# Mutating an antibody Fv against an ArsR family regulator

The target was an ArsR family transcriptional regulator from Thermoprotei.

Target sequence: MDLKEVIIWLSKHDAKFINARRLAQQFNITTHLAGKILRELRKLGYVSVYRKRRGRFTIYKVERFKTD

Starting Fv, numbered sequentially along each chain: VH: QVQLQESGPGLVKPSETLSLTCTVSGGSISSPGVFWGWIRQPPGKGLEWIGSILYSGNTFYNPSLKSRVTISVDTSKNQFSLKMNSMTAADTAVYYCARLQRIINVEEEKISLVLGPYWGQGTLVTVSS VL: QSALTQPPSVSGAPGQRVAISCTGSSANFGAGNAVHWYQQLPRTAPKLLIYGSNRRPSGVPDRFSGSQSGTSASLVITGLQPEDEADYFCQSSDWSKGYVVFGTGTKVTVL

Modelled complex:
């Protein structure tokens, strides 16, 4: 499972929000690895922080891109 | 309609720092999903991407230039800027600012950055004594 | 970051077909990067001509077309017109690092 696979999946399913738990379930990976993936996607501008709550997974907003 | 305009000095002495600003009008620099970029072109030569910035402040630099380039954004002024240290004659070029947009083709699984349609007019920077 | 390779020049008579190649490495075209093409007239900023390897923006004539396969891409101009005399650049990006790479440029001459 690589970063591109996640980006394509988010775009294909028109996801608006995502967190580490949902990503981990979708790709059958640990929530730790899913969290690392989301932080990298944030650095690259594919997602942005939408909501942080103490004791809960950060909710990321999936950024809109032109699709082809 | 979005417009981009470069401003800054047209003449820089060797070893000094170039400082350019791009002003965005007709739209917000705080636009999710777009990048704000600097590109240069030496006279009669090709295009070279210098770097890009997201409105969040995350930067992306051409590895061959990274050691002497800083790109910044000022969302309150709707501007982004380029600083390039240690200028030499080889840095003489037309400098463009541009908006970059990410495109995702789900079926072909292709992801890319495209420049435009919004470019500045370009500003010639000459490095000379 | 190596530039994408293009022929320095191509030429054709009015009405003819010309093709411009754009070749990169697996680092440039690997990981599913698309290729874009720009037309640049003298003393002007580049204008987007083809994006997503084969798509035309509104206002670009259908005599311009693009294709991509492996580490190579091609821009084709059919029905060559005098106003097509310009420099043409291909461009790719590295989606995983956010880098942008241009081709070396091709001058098209209309004979």
């Amino acid at each position: 499972m690589d970063l591109k696979e996640v980006i394509i999946w988010l775009s294909k399913h028109d996801a608006k929000f995502i967190n580490a738990r949902r990503l981990a379930q979708q790709f059958n990976i640990t929530t730790h690895l899913a969290g690392k993936i989301l932080r990298e996607l944030r650095k690259l501008g594919y997602v942005s922080v939408y909501r942080k709550r103490r004791g809960r997974f950060t909710i990321y907003k999936v950024e809109r891109f032109k699709t082809d | 309609q979005v417009q981009l305009q470069e401003s800054g000095p047209g003449l820089v002495k060797p070893s000094e720092t170039l400082s350019l600003t791009c002003t965005v009008s007709g739209g917000s620099i705080s636009s999710p999903g777009v990048f704000w970029g600097w590109i240069r072109q030496p006279p009669g030569k090709g295009l070279e991407w210098i770097g890009s910035i997201l409105y969040s402040g995350n930067t992306f630099y051409n590895p061959s230039l990274k050691s002497r380039v800083t790109i910044s954004v000022d969302t309150s002024k709707n501007q982004f800027s380029l600083k390039m240290n240690s200028m030499t004659a080889a840095d003489t070029a037309v400098y463009y600012c541009a908006r970059l947009q990410r495109i995702i083709n789900v079926e072909e699984e292709k992801i890319s950055l495209v420049l435009g349609p919004y470019w500045g007019q370009g500003t010639l920077v000459t490095v000379s004594s | 970051q190596s530039a994408l390779t293009q022929p320095p020049s191509v030429s054709g008579a009015p009405g003819q077909r010309v093709a411009i190649s754009c070749t990169g490495s697996s680092a440039n075209f690997g990981a599913g990067n698309a290729v874009h093409w720009y037309q640049q007239l003298p003393r002007t900023a580049p204008k987007l001509l083809i994006y997503g390897s084969n798509r035309r923006p509104s206002g670009v004539p259908d005599r311009f077309s693009g294709s991509q396969s492996g580490t190579s891409a091609s821009l084709v101009i059919t029905g060559l017109q005098p106003e097509d005399e310009a420099d043409y650049f291909c461009q790719s990006s590295d989606w995983s690092k956010g880098y942008v790479v241009f081709g070396t440029g091709t001058k098209v001459t209309v004979l």

All structures and changes in binding were computed predictions, unconfirmed by measurement.

## Step 1: Heavy-chain 103 and 106

In CDR-H3, heavy-chain isoleucine 103 was mutated to phenylalanine and valine 106 to asparagine. Ile103 had grazed the target's Lys66 and Asp68, while Val106 lay against Ser11 and Lys12.

The binder was predicted to hold the target less firmly, so the starting design remained the template. Asn106 added a hydrogen bond to Ser11, but Phe103 only brushed Phe65. Heavy-chain Arg102 lost its hydrogen bond to the target's Tyr46, and Ile104 its backbone bond to Asp68, losses that may have outweighed the gains.

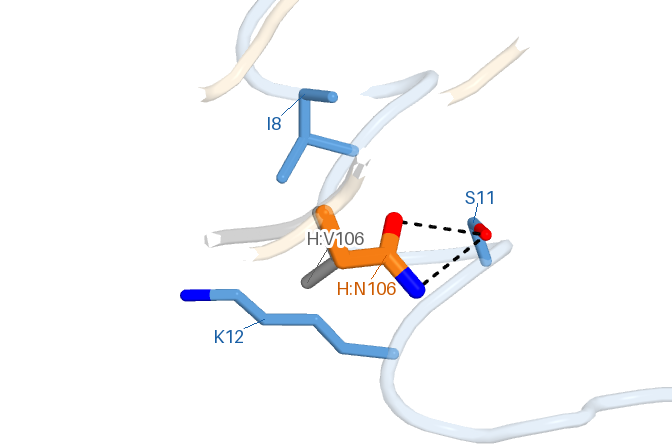
Heavy-chain valine 106 to asparagine near target Ile8, Ser11 and Lys12, with the old side chain gray, the new one orange and the target blue. Here and below, any dashes link polar atoms that lie close in one sampled model; some don't hold up in repeat predictions, and the text doesn't count them.

## Step 2: Heavy-chain 102 and 103

Heavy-chain arginine 102 was mutated to asparagine and isoleucine 103 to leucine. Unlike the lightly engaged Ile103, Arg102 had hydrogen-bonded to the target's Tyr46 and the backbones of Leu44 and Lys66, and rested against Tyr46 and Phe65.

Predicted binding held steady, and the template was kept. Leu103 remained peripheral. Asn102 retained only the bond and packing with Tyr46, suggesting that these mattered more than arginine's length or charge.

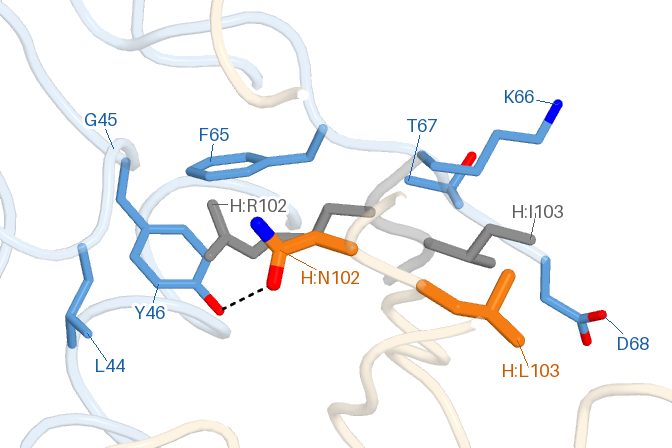
Heavy-chain arginine 102 to asparagine and isoleucine 103 to leucine, beside target Leu44 to Tyr46 and Phe65 to Asp68.

## Step 3: Heavy-chain 102 and light-chain 32

Heavy-chain arginine 102, the partner of the target's Tyr46, was mutated to glycine, and light-chain glycine 32 to arginine. Gly32 had only skimmed the target's Lys4.

The computed effect was unfavorable, and both were dropped. Gly102 lost the Tyr46 contacts, a likely cost. Arg32 reached Lys4, but brought like charges together.

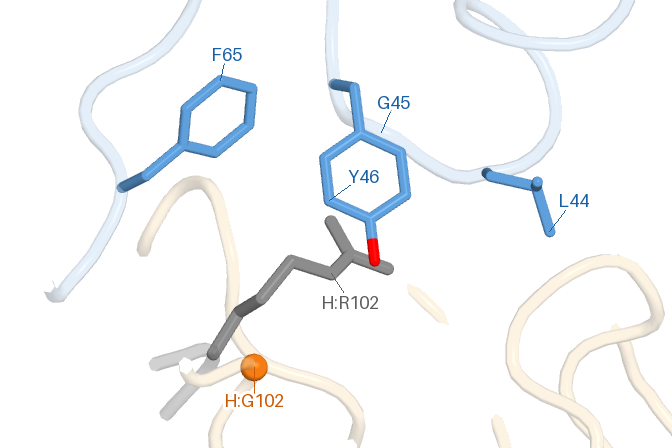
Heavy-chain arginine 102 to glycine, with target Leu44, Gly45, Tyr46 and Phe65.

## Step 4: Heavy-chain 104 and 106

Heavy-chain isoleucine 104 was mutated to phenylalanine and valine 106 to glycine. Ile104 had touched the target's Ser11 and Phe65 and formed backbone bonds with Lys66 and Asp68. Val106 had covered Ser11 and Lys12.

The pair was predicted to reduce affinity and was discarded. Phe104 spread onto Ile8 and Lys12 of the target's first helix, but Gly106 made little contact, and heavy-chain Ile111 left Lys4 and Ile8. The bulky ring or the more flexible glycine may have unseated the loop.

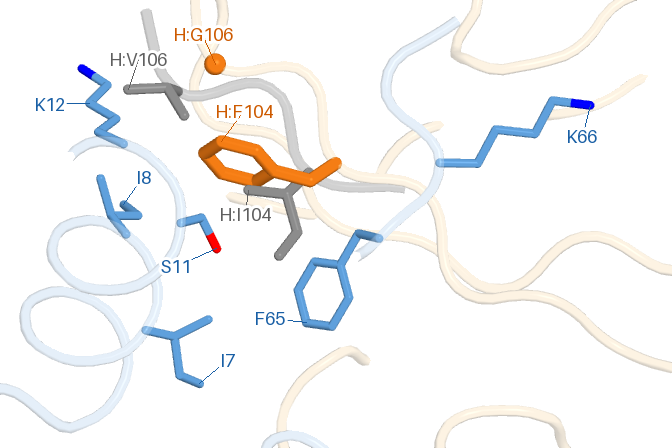
Heavy-chain isoleucine 104 to phenylalanine and valine 106 to glycine, near target Ile8, Ser11, Lys12 and Phe65.

## Step 5: Heavy-chain 102 and light-chain 51

Heavy-chain arginine 102 was mutated to histidine, and light-chain tyrosine 51 to serine. Arg102 had bridged the target's Leu44, Tyr46, Phe65 and Lys66, whereas Tyr51, in the framework, had hardly reached Asp68.

Computed binding increased, making this the new template. His102 kept all three hydrogen bonds and the Tyr46 packing, while Ser51 stayed marginal. A compact polar ring may provide those bonds with less flexibility to lose, although the serine could also have contributed.

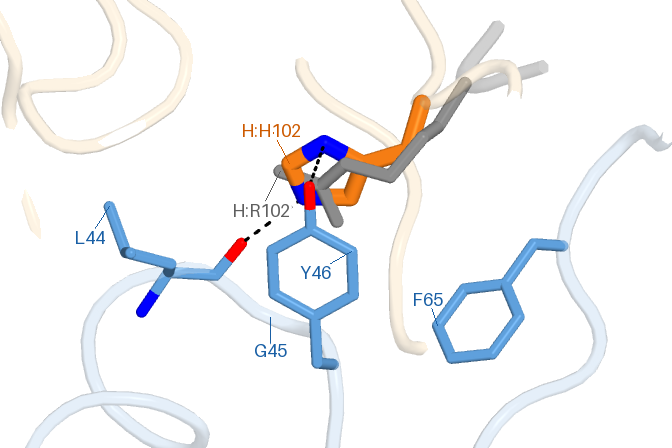
Heavy-chain arginine 102 to histidine, with target Leu44, Gly45, Tyr46 and Phe65.

## Step 6: Heavy-chain 60 and 102

Heavy-chain phenylalanine 60 was mutated to tyrosine and histidine 102 to tyrosine. Phe60, in CDR-H2, had leaned on the target's Leu44, and His102 had bonded to Leu44, Tyr46 and Lys66.

The modelled binder bound less readily, and neither mutation was kept. Tyr60 exchanged its packing for a hydrogen bond to the target's Lys43 backbone. Tyr102 contacted Leu44 and Phe65 but lost the Tyr46 and Lys66 bonds, perhaps because it was too bulky to align with them.

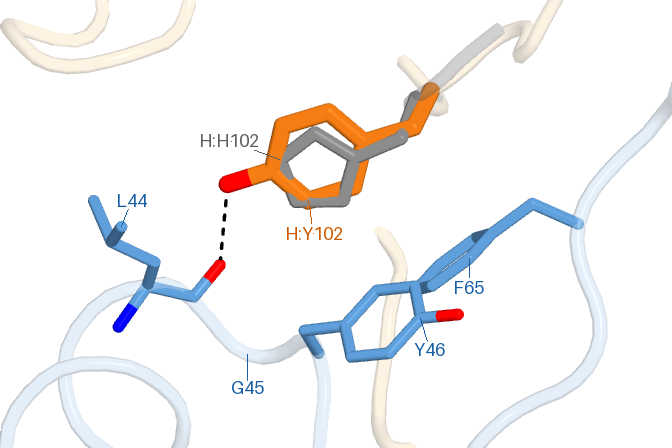
Heavy-chain histidine 102 to tyrosine, with target Leu44, Gly45, Tyr46 and Phe65.

## Step 7: Heavy-chain 60 and light-chain 55

Heavy-chain phenylalanine 60 was mutated to leucine, and light-chain arginine 55 to proline. They had rested on the target's Leu44 and Asp68, respectively.

The binder was predicted to grip less firmly, so the template stood. Neither replacement made a lasting contact. Leucine probably lacked the ring's reach, and proline could not offer arginine's long, charged side chain to the target's C-terminal tail.

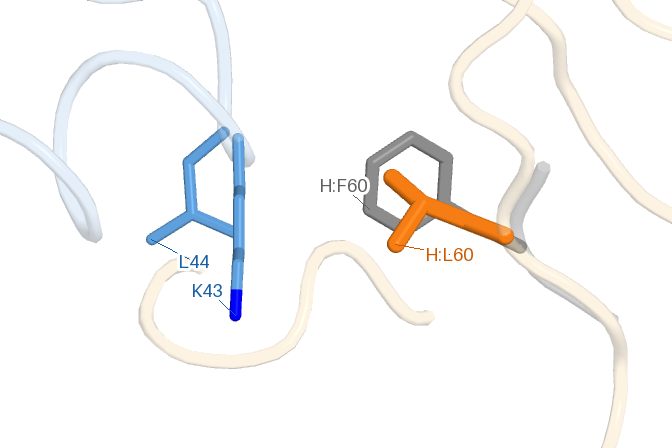
Heavy-chain phenylalanine 60 to leucine, beside target Lys43 and Leu44.

## Step 8: Light-chain 32 and 95

Light-chain glycine 32 was mutated to phenylalanine and tryptophan 95 to tyrosine. Gly32 had grazed the target's Lys4, and Trp95, in CDR-L3, had covered Leu3, Lys4 and Ile7.

Predicted binding improved, and both mutations entered the template. Phe32 made no steady contact. Tyr95 lay against Lys4 and bonded through its backbone to Tyr46, while heavy-chain Ile111 regained packing with that target residue. The smaller ring may have let both chains settle around Tyr46.

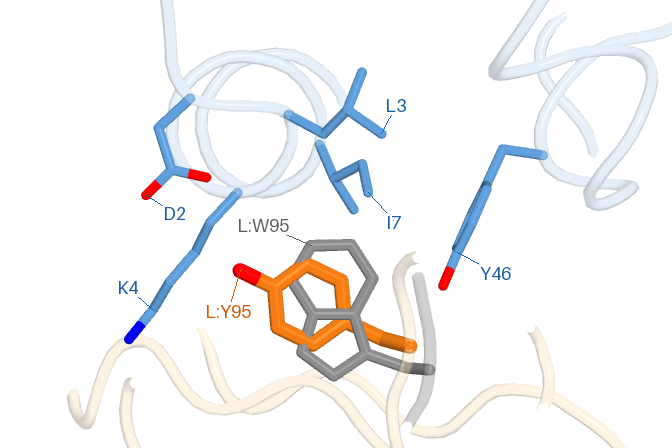
Light-chain tryptophan 95 to tyrosine, with target Asp2, Leu3, Lys4, Ile7 and Tyr46.

## Step 9: Heavy-chain 102 and 109

Heavy-chain histidine 102 was mutated to valine and glutamate 109 to valine. His102 had anchored CDR-H3 at the target's Leu44, Tyr46 and Lys66. Glu109 had touched Ile8 and bonded through its backbone to Lys4.

The computed effect was strongly unfavorable, and the pair was rejected. No reliable bound arrangement emerged, so contacts could not explain the result. Valine's side chain cannot hydrogen-bond to Tyr46, but losing an acid near the target's lysines might also have mattered.

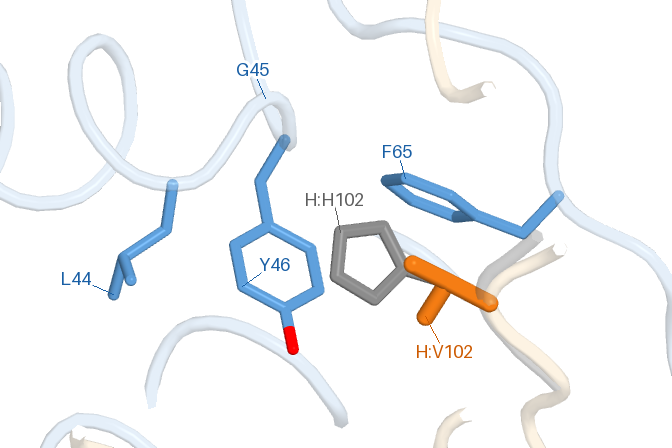
Heavy-chain histidine 102 to valine, laid onto the template's pose beside target Leu44, Gly45, Tyr46 and Phe65.

## Step 10: Heavy-chain 101 and 104

Heavy-chain glutamine 101 was mutated to valine and isoleucine 104 to valine. Gln101 had touched the target's Lys66. Ile104 had contacted Ile7, Ser11 and Phe65, with backbone bonds to Lys66 and Asp68.

The pair was predicted to enhance affinity and was carried forward. Val104 sat against Ile8 and Ser11, while heavy-chain Val34, Val101 and Ile103 gathered around the target's Phe65. This hydrophobic cluster apparently outweighed the lost backbone bonds at positions 102 and 104.

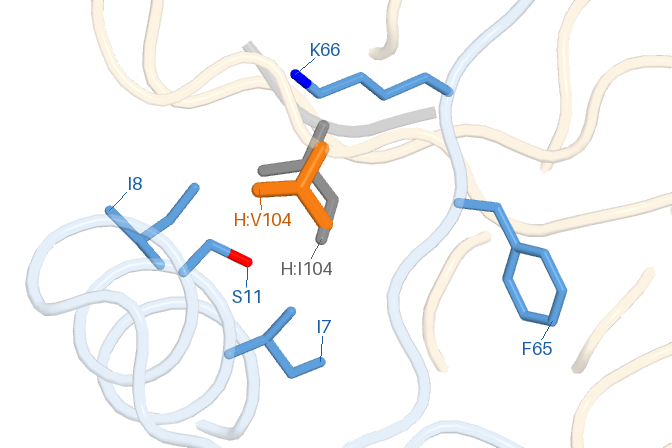
Heavy-chain isoleucine 104 to valine, with target Ile7, Ile8, Ser11, Phe65 and Lys66.

## Step 11: Heavy-chain 54 and light-chain 98

Heavy-chain leucine 54 was mutated to phenylalanine, and light-chain glycine 98 to lysine. Leu54 had lain against the target's Gly45, and Gly98 had just brushed Leu44.

Computed binding decreased sharply, leaving the template unchanged. Phe54 still met Gly45, and Lys98 bonded to Tyr46 and the Leu44 backbone, but all three new contacts around the target's Phe65 vanished. Added bulk may have shifted the binder away from that ring.

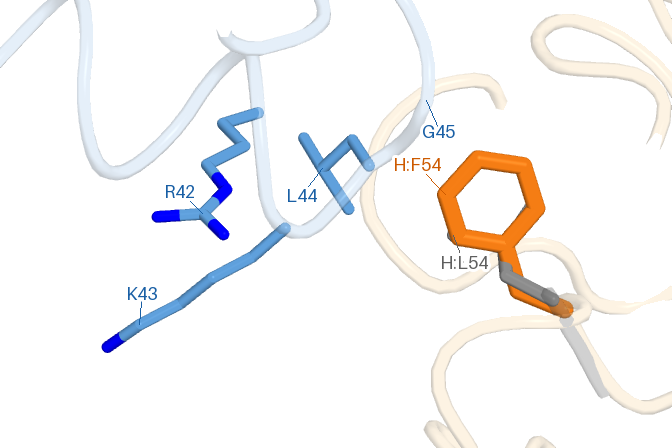
Heavy-chain leucine 54 to phenylalanine, beside target Arg42, Lys43, Leu44 and Gly45.

## Step 12: Heavy-chain 104 and light-chain 95

Heavy-chain valine 104 was mutated back to isoleucine, and light-chain tyrosine 95 to tryptophan. Val104 had touched the target's Ile8 and Ser11. In this template, Tyr95 contacted Lys4 and bonded to both Asp2 and Tyr46.

The modelled binder bound far less readily, and both reversions were dropped. Trp95 lost both hydrogen bonds. Ile104 returned to Phe65 while heavy-chain Ile103 left it, suggesting that the two competed for the target's ring.

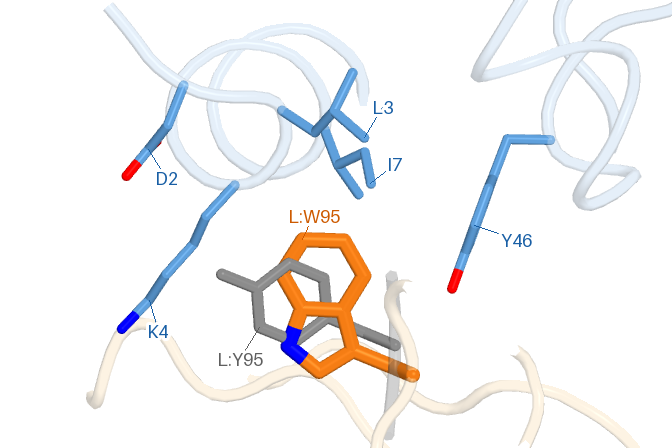
Light-chain tyrosine 95 to tryptophan, with target Asp2, Leu3, Lys4, Ile7 and Tyr46.

## Step 13: Heavy-chain 105 and 106

Heavy-chain asparagine 105 was mutated to tyrosine and valine 106 to isoleucine. Asn105 had scarcely touched the target's Ile8, while Val106 sat on Ser11 and Lys12.

The binder was predicted to hold much less firmly, so the template stayed. Both new residues engaged Asp68, but heavy-chain Val34 and Val101 left Phe65, and Leu54 left Gly45. Contacts at the tip of the target's tail seemed a poor exchange for that packing.

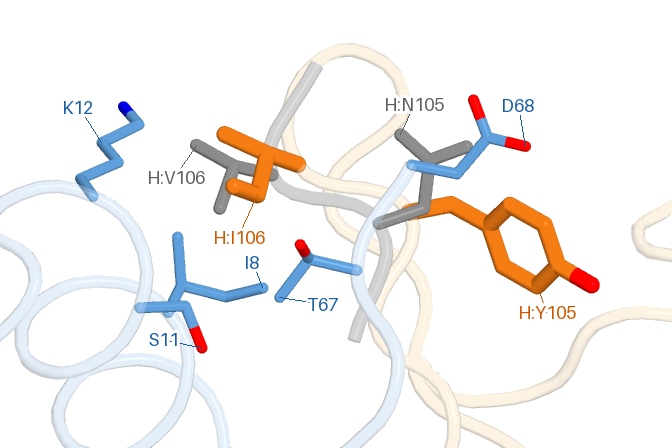
Heavy-chain asparagine 105 to tyrosine and valine 106 to isoleucine, near target Ser11, Lys12, Thr67 and Asp68.

## Step 14: Heavy-chain 104 and light-chain 57

Heavy-chain valine 104, resting on the target's Ile8 and Ser11, was mutated to isoleucine, and light-chain proline 57 to glutamine. Pro57 had only skimmed Asp68.

Predicted binding weakened, and the pair was set aside. Gln57 found no steady partner. Ile104 recovered its backbone bonds to the tail, but heavy-chain Val34 and Val101 lost Phe65. Together with step 12, this suggested that one extra carbon at 104 disturbed the cluster, though neither step tested it alone.

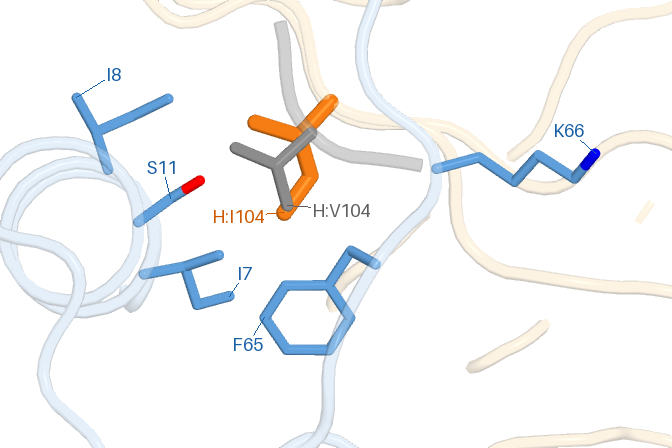
Heavy-chain valine 104 to isoleucine, with target Ile7, Ile8, Ser11, Phe65 and Lys66.

## Step 15: Light-chain 95 and 98

Light-chain tyrosine 95 was mutated to phenylalanine and glycine 98 to asparagine. Tyr95 had engaged the target's Asp2, Lys4 and Tyr46, and Gly98 had grazed Leu44.

The computed effect was neutral, and the template was retained. Phe95 lost the Asp2 bond but kept the backbone bond to Tyr46 and added packing with Ile7. Asn98 bonded to the Leu44 backbone. Ring size may have mattered more than the hydroxyl, unless Asn98 offset its loss.

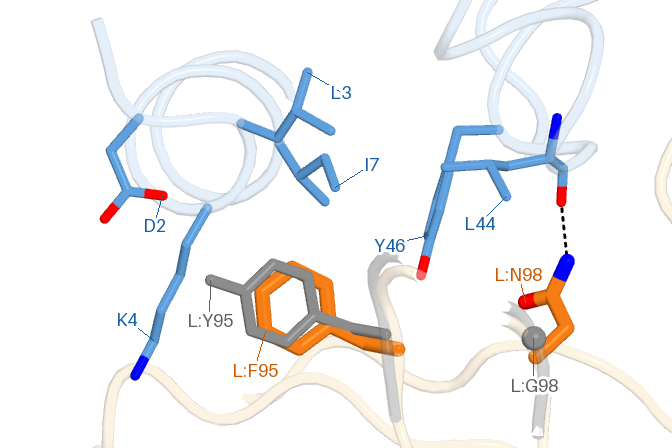
Light-chain tyrosine 95 to phenylalanine and glycine 98 to asparagine, near target Asp2, Lys4, Ile7, Leu44 and Tyr46.

## The best design and what the target wants

The best design came from step 10, with far better predicted binding than the start and a confidently modelled interface. It carried heavy-chain Val101, His102 and Val104, and light-chain Phe32, Ser51 and Tyr95.

Final sequence: VH: QVQLQESGPGLVKPSETLSLTCTVSGGSISSPGVFWGWIRQPPGKGLEWIGSILYSGNTFYNPSLKSRVTISVDTSKNQFSLKMNSMTAADTAVYYCARLVHIVNVEEEKISLVLGPYWGQGTLVTVSS VL: QSALTQPPSVSGAPGQRVAISCTGSSANFGAFNAVHWYQQLPRTAPKLLISGSNRRPSGVPDRFSGSQSGTSASLVITGLQPEDEADYFCQSSDYSKGYVVFGTGTKVTVL

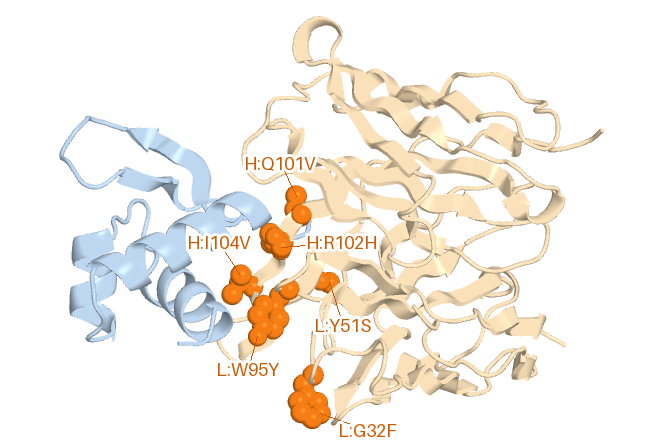
The final complex, with the target pale blue, the binder pale orange and side chains that differ from the start as orange spheres.

Because mutations came in pairs, individual preferences remain inferences. At the target's Leu44 to Tyr46 segment, the predictions favored a heavy-chain 102 side chain able to hydrogen-bond to Tyr46, with histidine in the best design, and heavy-chain Phe60 against Leu44. Around the target's Phe65, they favored aliphatic packing from heavy-chain Val34, Val101 and Ile103.

Along the target's first helix, they favored valines at heavy-chain 104 and 106, supported by Glu109 and Ile111, and a single aromatic ring at light-chain 95 whose backbone could bond to Tyr46.

The predictions argued against glycine, valine or tyrosine at heavy-chain 102, extra bulk at heavy-chain 104, and tryptophan at light-chain 95. They also disfavored gaining hydrogen bonds or Asp68 contacts at the expense of the packing around Phe65.